The target is ribosomal-protein-alanine N-acetyltransferase from the Terrabacteria group.

Target sequence: MSYKFEKMTQKEAEEIAYGWHYDGEYAFYNMEADKEDLAEFLDPQFRGETVFTALKEEAVAGFFSISRSDDGVCEIGLGMRPDLTGNGKGTDFLKDGLSFVINQFKPNKITLSVAAFNQRAIKVYMKNGFTAIDKFMQDTNGGTYEFLRMEYNVE

Starting minibinder: MKFSSFSEAMAYVRRREREARGKSHKERREIRKELKELFEDTFSEEELTELLQVIRVIGDRRNVL

Modelled complex:
Amino acid sequence: MSYKFEKMTQKEAEEIAYGWHYDGEYAFYNMEADKEDLAEFLDPQFRGETVFTALKEEAVAGFFSISRSDDGVCEIGLGMRPDLTGNGKGTDFLKDGLSFVINQFKPNKITLSVAAFNQRAIKVYMKNGFTAIDKFMQDTNGGTYEFLRMEYNVE
Amino acid sequence: MKFSSFSEAMAYVRRREREARGKSHKERREIRKELKELFEDTFSEEELTELLQVIRVIGDRRNVL
Repeated sequence: MSYKFEKMTQKEAEEIAYGWHYDGEYAFYNMEADKEDLAEFLDPQFRGETVFTALKEEAVAGFFSISRSDDGVCEIGLGMRPDLTGNGKGTDFLKDGLSFVINQFKPNKITLSVAAFNQRAIKVYMKNGFTAIDKFMQDTNGGTYEFLRMEYNVE
Repeated sequence: MKFSSFSEAMAYVRRREREARGKSHKERREIRKELKELFEDTFSEEELTELLQVIRVIGDRRNVL
């Protein structure tokens, strides 16, 4: 069974923003952990046409956010529903999301930034063709954290 | 700074997007605030959304699998 992608609705945004809570160190990813991220995610003007819900068997399973540049690069963000994380489902989710992005937007390159502590996600990205290109510090969640920028070249 | 058309504004926004590559999410957020203030009195809400979404990457800290 594969994931289907659709433009995120306001109801879906609210469920994710207020209903999705991750365990332990992954509480970093709670939308409520950063007030500015929360506000942007809940505002349909800020989402625009850039955020998609991933559905599996008619249920919300995750999301992709996609920013397109005019030189063929797509920068993405993504997340799975908390109960689906850490269960070996990340590879299929990533593969289906990348196929959606590639088919929909025809980029030559896809990039993402991932918190350096999240070795679970980094391993999935590396196994699926992403390579690390840079490190940087980012202010979020009331603090400053190291991020790894990664890229995937579309063949 | 004054812009006579949506097309001219979009060209400016795309230049700012190119300058913002490699910058943090917070730095990009500040660019969007600057652009919103620059354009909100000139363009409709729909036009403003189109301009601002060029910079925005919702959930770039959200890479959780």

All structures were computed, and each effect reported here rests on a predicted score for the interface, not on a measurement.

The mutant H25L, in the binder's second helix, ranked far higher than the starting design. Histidine had rested against the target's Q138 and hydrogen-bonded to it through the backbone, whereas leucine only grazed it. Elsewhere, the binder's R32, R56 and D60 gained hydrogen bonds to the target's Q45 backbone, S67 and Q138, respectively, while its R28 lost a salt bridge to the target's E75. The benefit may have come from this rearrangement, since leucine itself contributed little contact. The mutant became the working design.

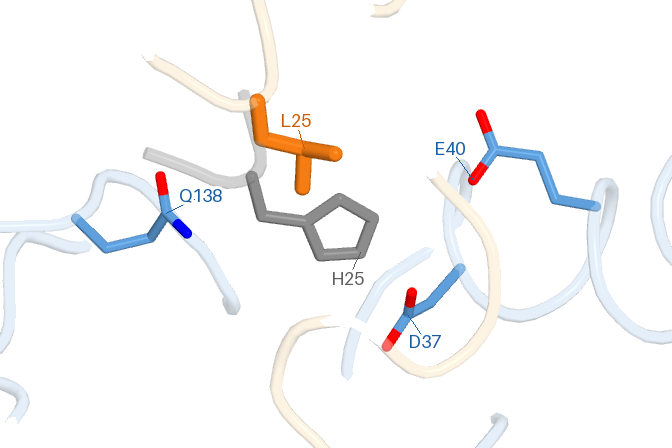
H25L near the target's D37, E40 and Q138, with the old side chain in gray, the new one in orange and target residues in blue. These views use one predicted model apiece and draw its polar contacts as dashes; the discussion ignores those that don't recur across predictions.

V64F, in the binder's C-terminal loop, was predicted to weaken binding. Valine had packed against the target's Y22 and Y29 and paired its backbone with those of L78 and M80. Phenylalanine additionally reached Y26, T85 and R120, but the pairing with M80 disappeared, as did a hydrogen bond from the binder's N63 to the target's Y125. The ring probably gained its extra packing by displacing a well-seated backbone, and valine was retained.

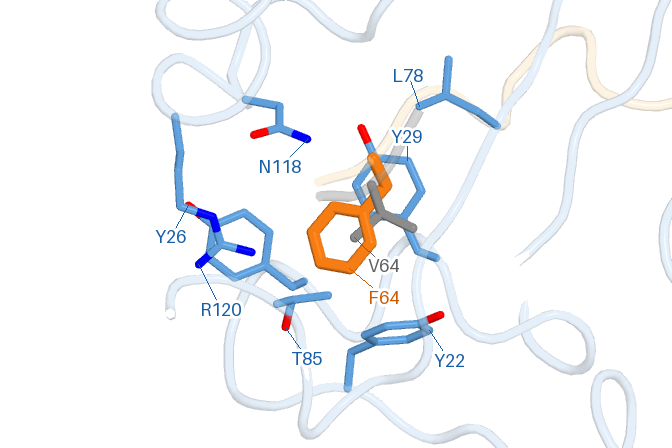
V64F with the target's Y22, Y26, Y29, L78, T85 and R120.

Computed binding went up with R61K, in the same loop. Lysine preserved arginine's salt bridge to the target's D37, its hydrogen bond to T140 and its packing on T140 and F147. It added packing on F28 and restored a hydrogen bond to N141 seen in the starting design. A compact ammonium group may fit this partly aromatic site better than a broad guanidinium while supplying the same charge. R61K joined H25L in the working design.

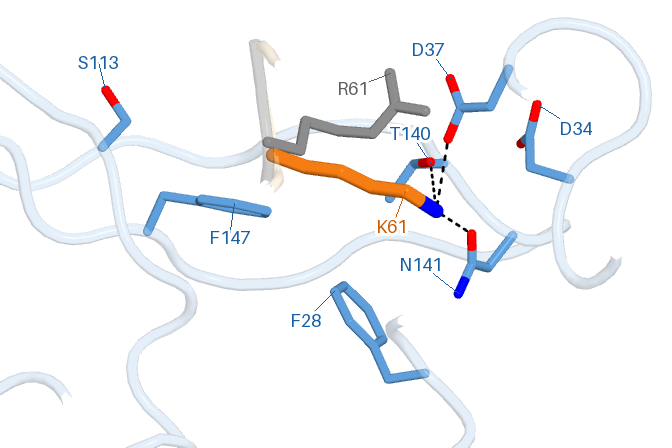
R61K among the target's F28, D37, T140, N141 and F147.

The neighboring mutation D60P was predicted to be strongly deleterious. Aspartate had hydrogen-bonded to the target's Q138, despite lying near the like charge of E75. Proline packed on D37, T140 and F147 instead, and the binder's R56 lost its hydrogen bonds to the target's S67 and the backbone of I76. Any relief of repulsion was apparently outweighed by the lost bonds and by proline's restriction of the loop. The mutation was dropped.

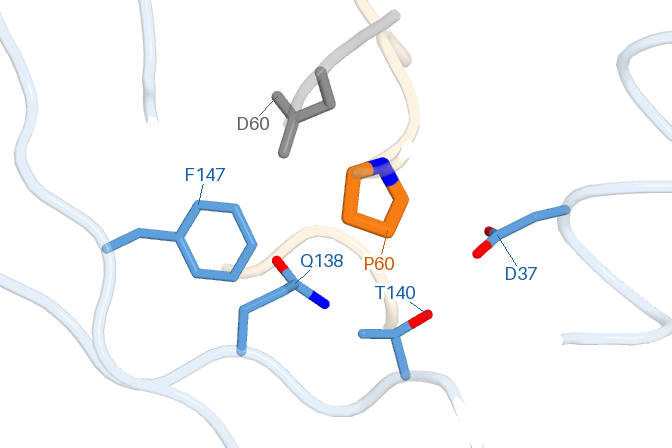
D60P with the target's D37, Q138, T140 and F147, the old binder laid onto the new pose.

R56K was inferior by the score and was not adopted. From the start of the binder's C-terminal loop, arginine had lain across the target's strands, hydrogen-bonding to S65, S67 and the backbones of E75 and I76, and forming a salt bridge with E75. Lysine kept the packing but, of those polar interactions, only the bond to S65. The exchange that had helped at binder position 61 thus cost something here, probably because this site uses the guanidinium's reach and its ability to donate hydrogen bonds in several directions.

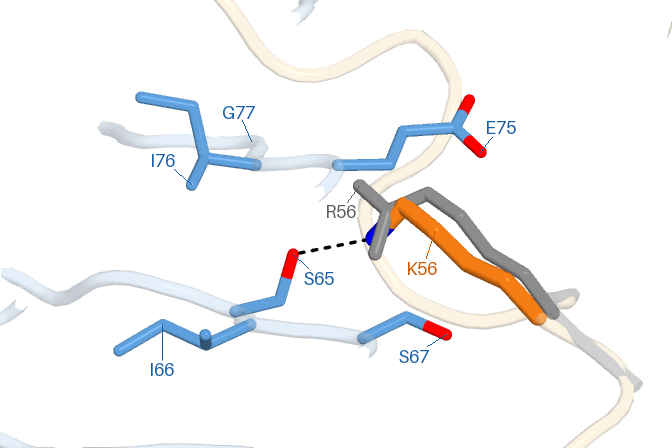
R56K against the target's S65, S67, E75 and I76.

With R32Y, in the binder's second helix, computed binding went down. Both side chains packed on the target's F46, but only arginine also hydrogen-bonded to its backbone. The binder's Q53 lost its packing on the target's T50 as well. Covering F46 with an aromatic ring seemed an incomplete substitute for covering it and bonding to it, so arginine stayed.

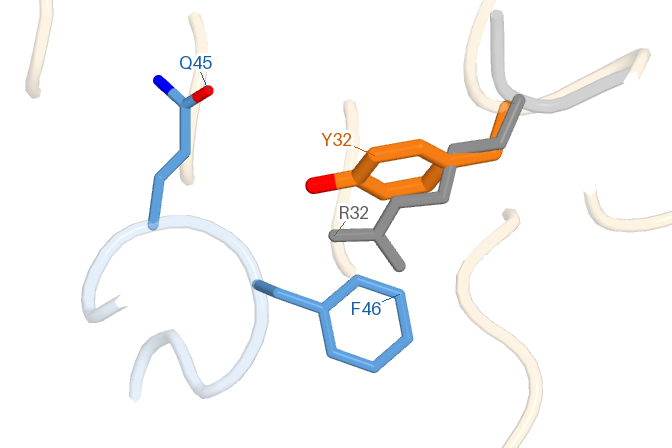
R32Y beside the target's Q45 and F46.

The mutant E17P ranked far lower than the working design and was discarded. Glutamate, in the binder's first helix, had sat near the like charge of the target's D70, while proline packed on S69. However, the binder's R21 lost its salt bridge to D70, and its R14 lost a hydrogen bond to the target's R68 backbone. Proline lacks the amide hydrogen that a helix needs, and it probably disturbed the segment presenting these arginines.

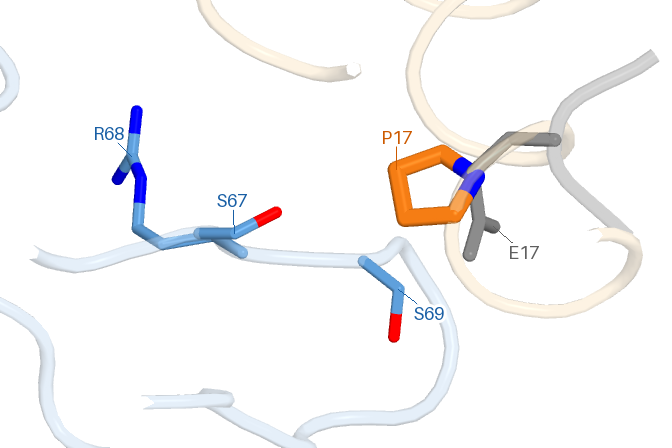
E17P near the target's S67, R68 and S69.

V57K, in the C-terminal loop, was predicted to weaken binding greatly. Valine had packed on the target's E40 and F46. Lysine formed a salt bridge with E40 and a backbone hydrogen bond to S67, but the binder shifted on the target, and its R14 and R18 lost their bonds to the target's R68 and D70, respectively. The new charge pair apparently could not repay the loss of nonpolar packing and of the original pose. Valine was kept.

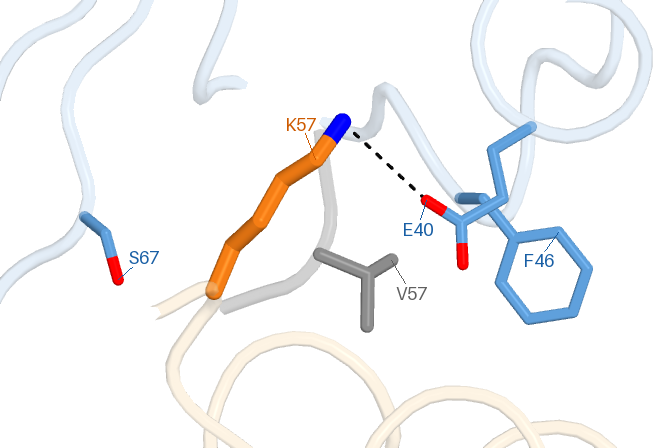
V57K with the target's E40, F46 and S67.

R32I was markedly inferior by the score and was also set aside. Isoleucine made no stable contact with the target, giving up both the packing and the backbone hydrogen bond at F46. The binder's R56 moved onto F46 and let go of the target's S65 and S67. Together with the milder penalty for tyrosine, this suggested that position 32 needs enough length to reach F46 and does best when it also bonds there.

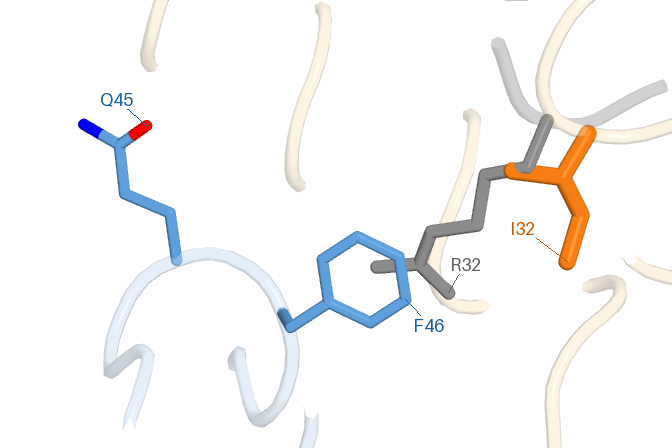
R32I near the target's Q45 and F46.

Computed binding fell steeply with R56M, which was not carried forward. Methionine still packed on the target's S67, E75 and I76, but made none of arginine's hydrogen bonds and no salt bridge. The binder's R28 paired with E75 instead, without rescuing the score. A long, flexible side chain could evidently occupy the site, but its polar groups seemed to need a hydrogen-bond donor.

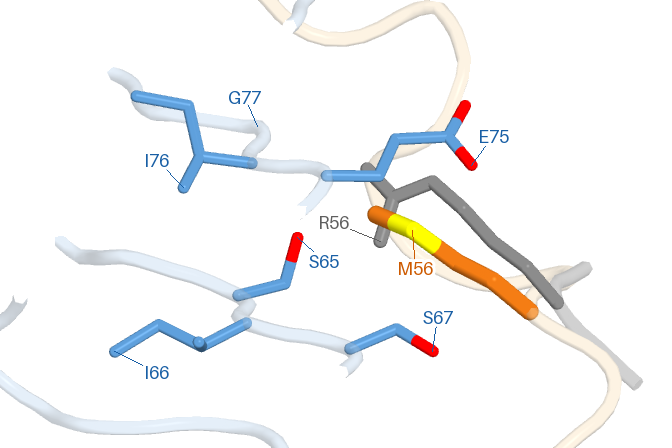
R56M against the target's S65, S67, E75 and I76.

The mutant D60F ranked lower than the working design. Phenylalanine exchanged aspartate's hydrogen bond to the target's Q138 for packing on E75, S113, F136 and Q138. Meanwhile, the binder's R56 lost its bond to the target's S67, and its V57 came away from the target's E40. As with proline, removing the charge near E75 brought no net gain, perhaps because aspartate helped to position the surrounding loop. It remained in place.

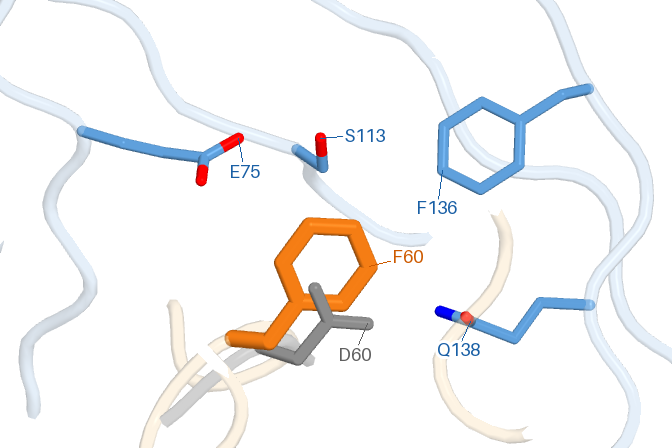
D60F among the target's E75, S113, F136 and Q138.

R56V was predicted to be highly deleterious, and arginine was again retained. The short, branched side chain touched only the target's T50 and S67, leaving E75 and I76 and forming no polar bonds. Across the substitutions at this position, lysine preserved some hydrogen bonding and cost the least, while methionine and valine preserved none and cost much more. That order pointed to the polar network as arginine's main contribution.

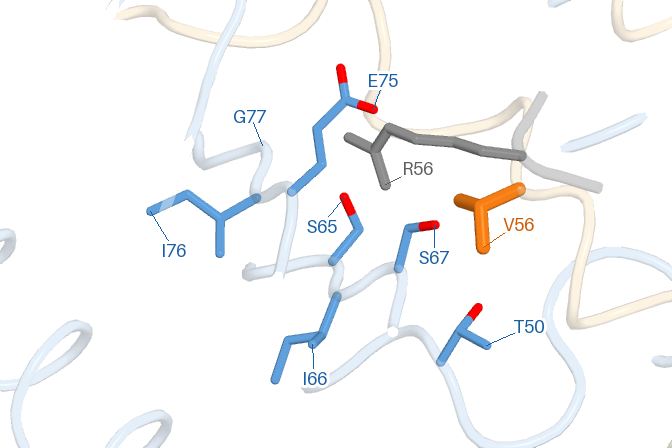
R56V with the target's T50, S65, S67, E75 and I76.

N63I, near the binder's C-terminus, sharply lowered computed binding. Isoleucine maintained the main-chain hydrogen bonds to the target's Y29, L78 and N118 and packed on L78, V114 and Y125. It could not reproduce the bonds from asparagine's amide to Y125 and the backbone of S113. Although lined with hydrophobic residues, this pocket appeared to need a partner for its polar groups, and the mutation was rejected.

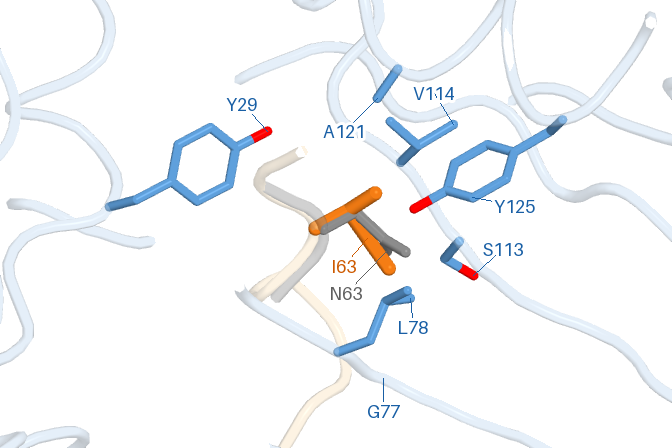
N63I among the target's Y29, L78, S113, V114 and Y125.

The mutant I58L ranked far below the working design. In the binder's loop, isoleucine had packed on the target's E40, F41, F46 and V51. Leucine held on to E40 and F41 but traded F46 and V51 for R47, and the binder's R62 lost a hydrogen bond to the target's Y29 backbone. Because these side chains are isomers, the penalty probably reflected the position of the branch. Isoleucine was kept.

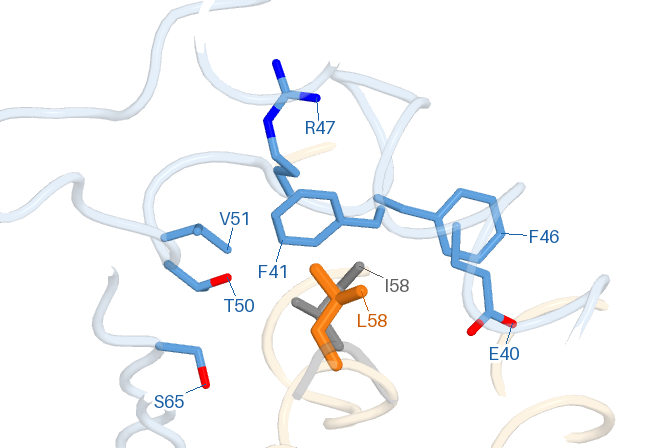
I58L with the target's E40, F41, F46, R47 and V51.

R21Y, in the loop after the binder's first helix, was predicted to weaken binding substantially and was not kept. Arginine had formed salt bridges with the target's D70 and D71, whereas tyrosine merely brushed E75. A neutral ring offered this acidic loop no complementary charge, which was the likely source of the loss.

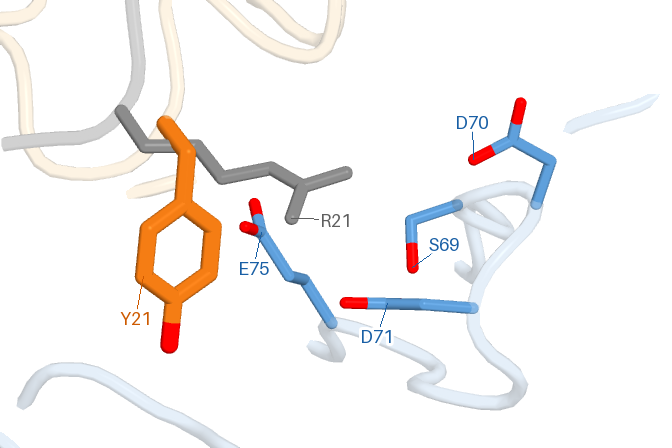
R21Y near the target's D70, D71 and E75.

Q53R, in the binder's third helix, was far inferior by the score. Glutamine had hydrogen-bonded to the backbone of the target's E49 and packed on T50. With arginine, the binder could not be placed with confidence, so no new contacts could be assigned. The longer, charged side chain may not have fitted against this target loop, but the cause remained uncertain. Glutamine stayed.

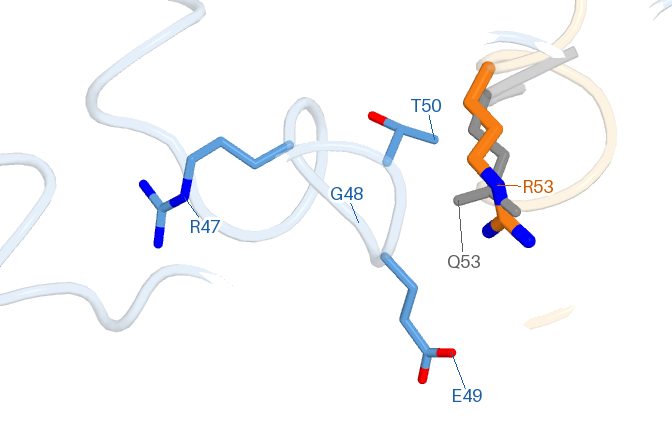
Q53R by the target's R47, G48, E49 and T50.

E45N, also in the third helix, ranked lower and was left out. Both glutamate and asparagine made only marginal contact with the target's Q45. The binder's I58 lost its packing on the target's V51, but the contacts at the mutated position did not explain the result.

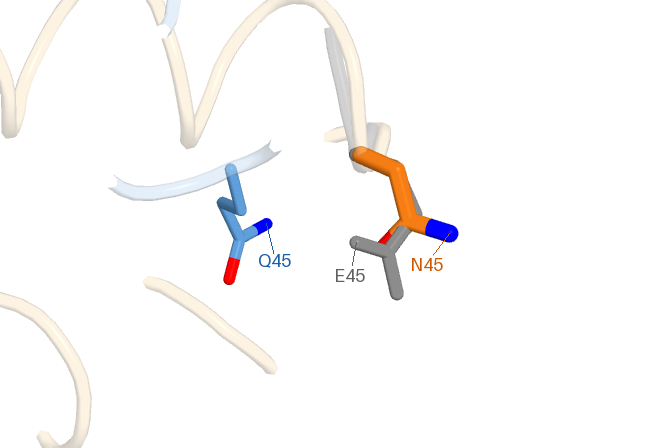
E45N beside the target's Q45.

The best design overall carried H25L and R61K. It ranked far higher than the starting design, and its interface was predicted with confidence.

Final sequence: MKFSSFSEAMAYVRRREREARGKSLKERREIRKELKELFEDTFSEEELTELLQVIRVIGDKRNVL

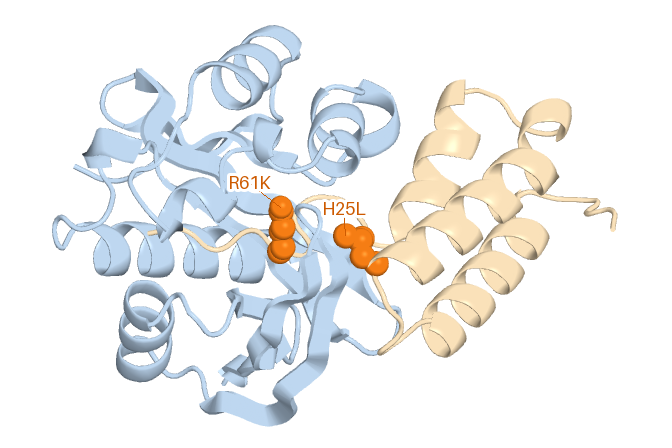
The whole final complex, with the target in pale blue, the binder in pale orange and the side chains changed from the start as orange spheres.

For this target, the predictions favored an interface carried largely by the binder's C-terminal loop. They favored arginine at 56 for the polar network around the target's S65, S67, E75 and I76, valine at 57 and isoleucine at 58 for the patch around F46, and aspartate at 60 beside Q138. Lysine was preferred at 61, between the target's D37 and its aromatic neighbors, along with asparagine at 63 for S113 and Y125 and a compact valine at 64 that allowed backbone pairing with L78 and M80. The binder's R62 and L65 also made extensive contacts, though neither was varied.

Outside that loop, the predictions favored arginine at 21 facing the target's D70 and D71, arginine at 32 reaching F46, glutamine at 53, glutamate at 45 and leucine over histidine at 25. They disfavored proline at 17 or 60, a charge at 57, altered branching at 58, and the exchange of hydrogen bonds or salt bridges for nonpolar bulk.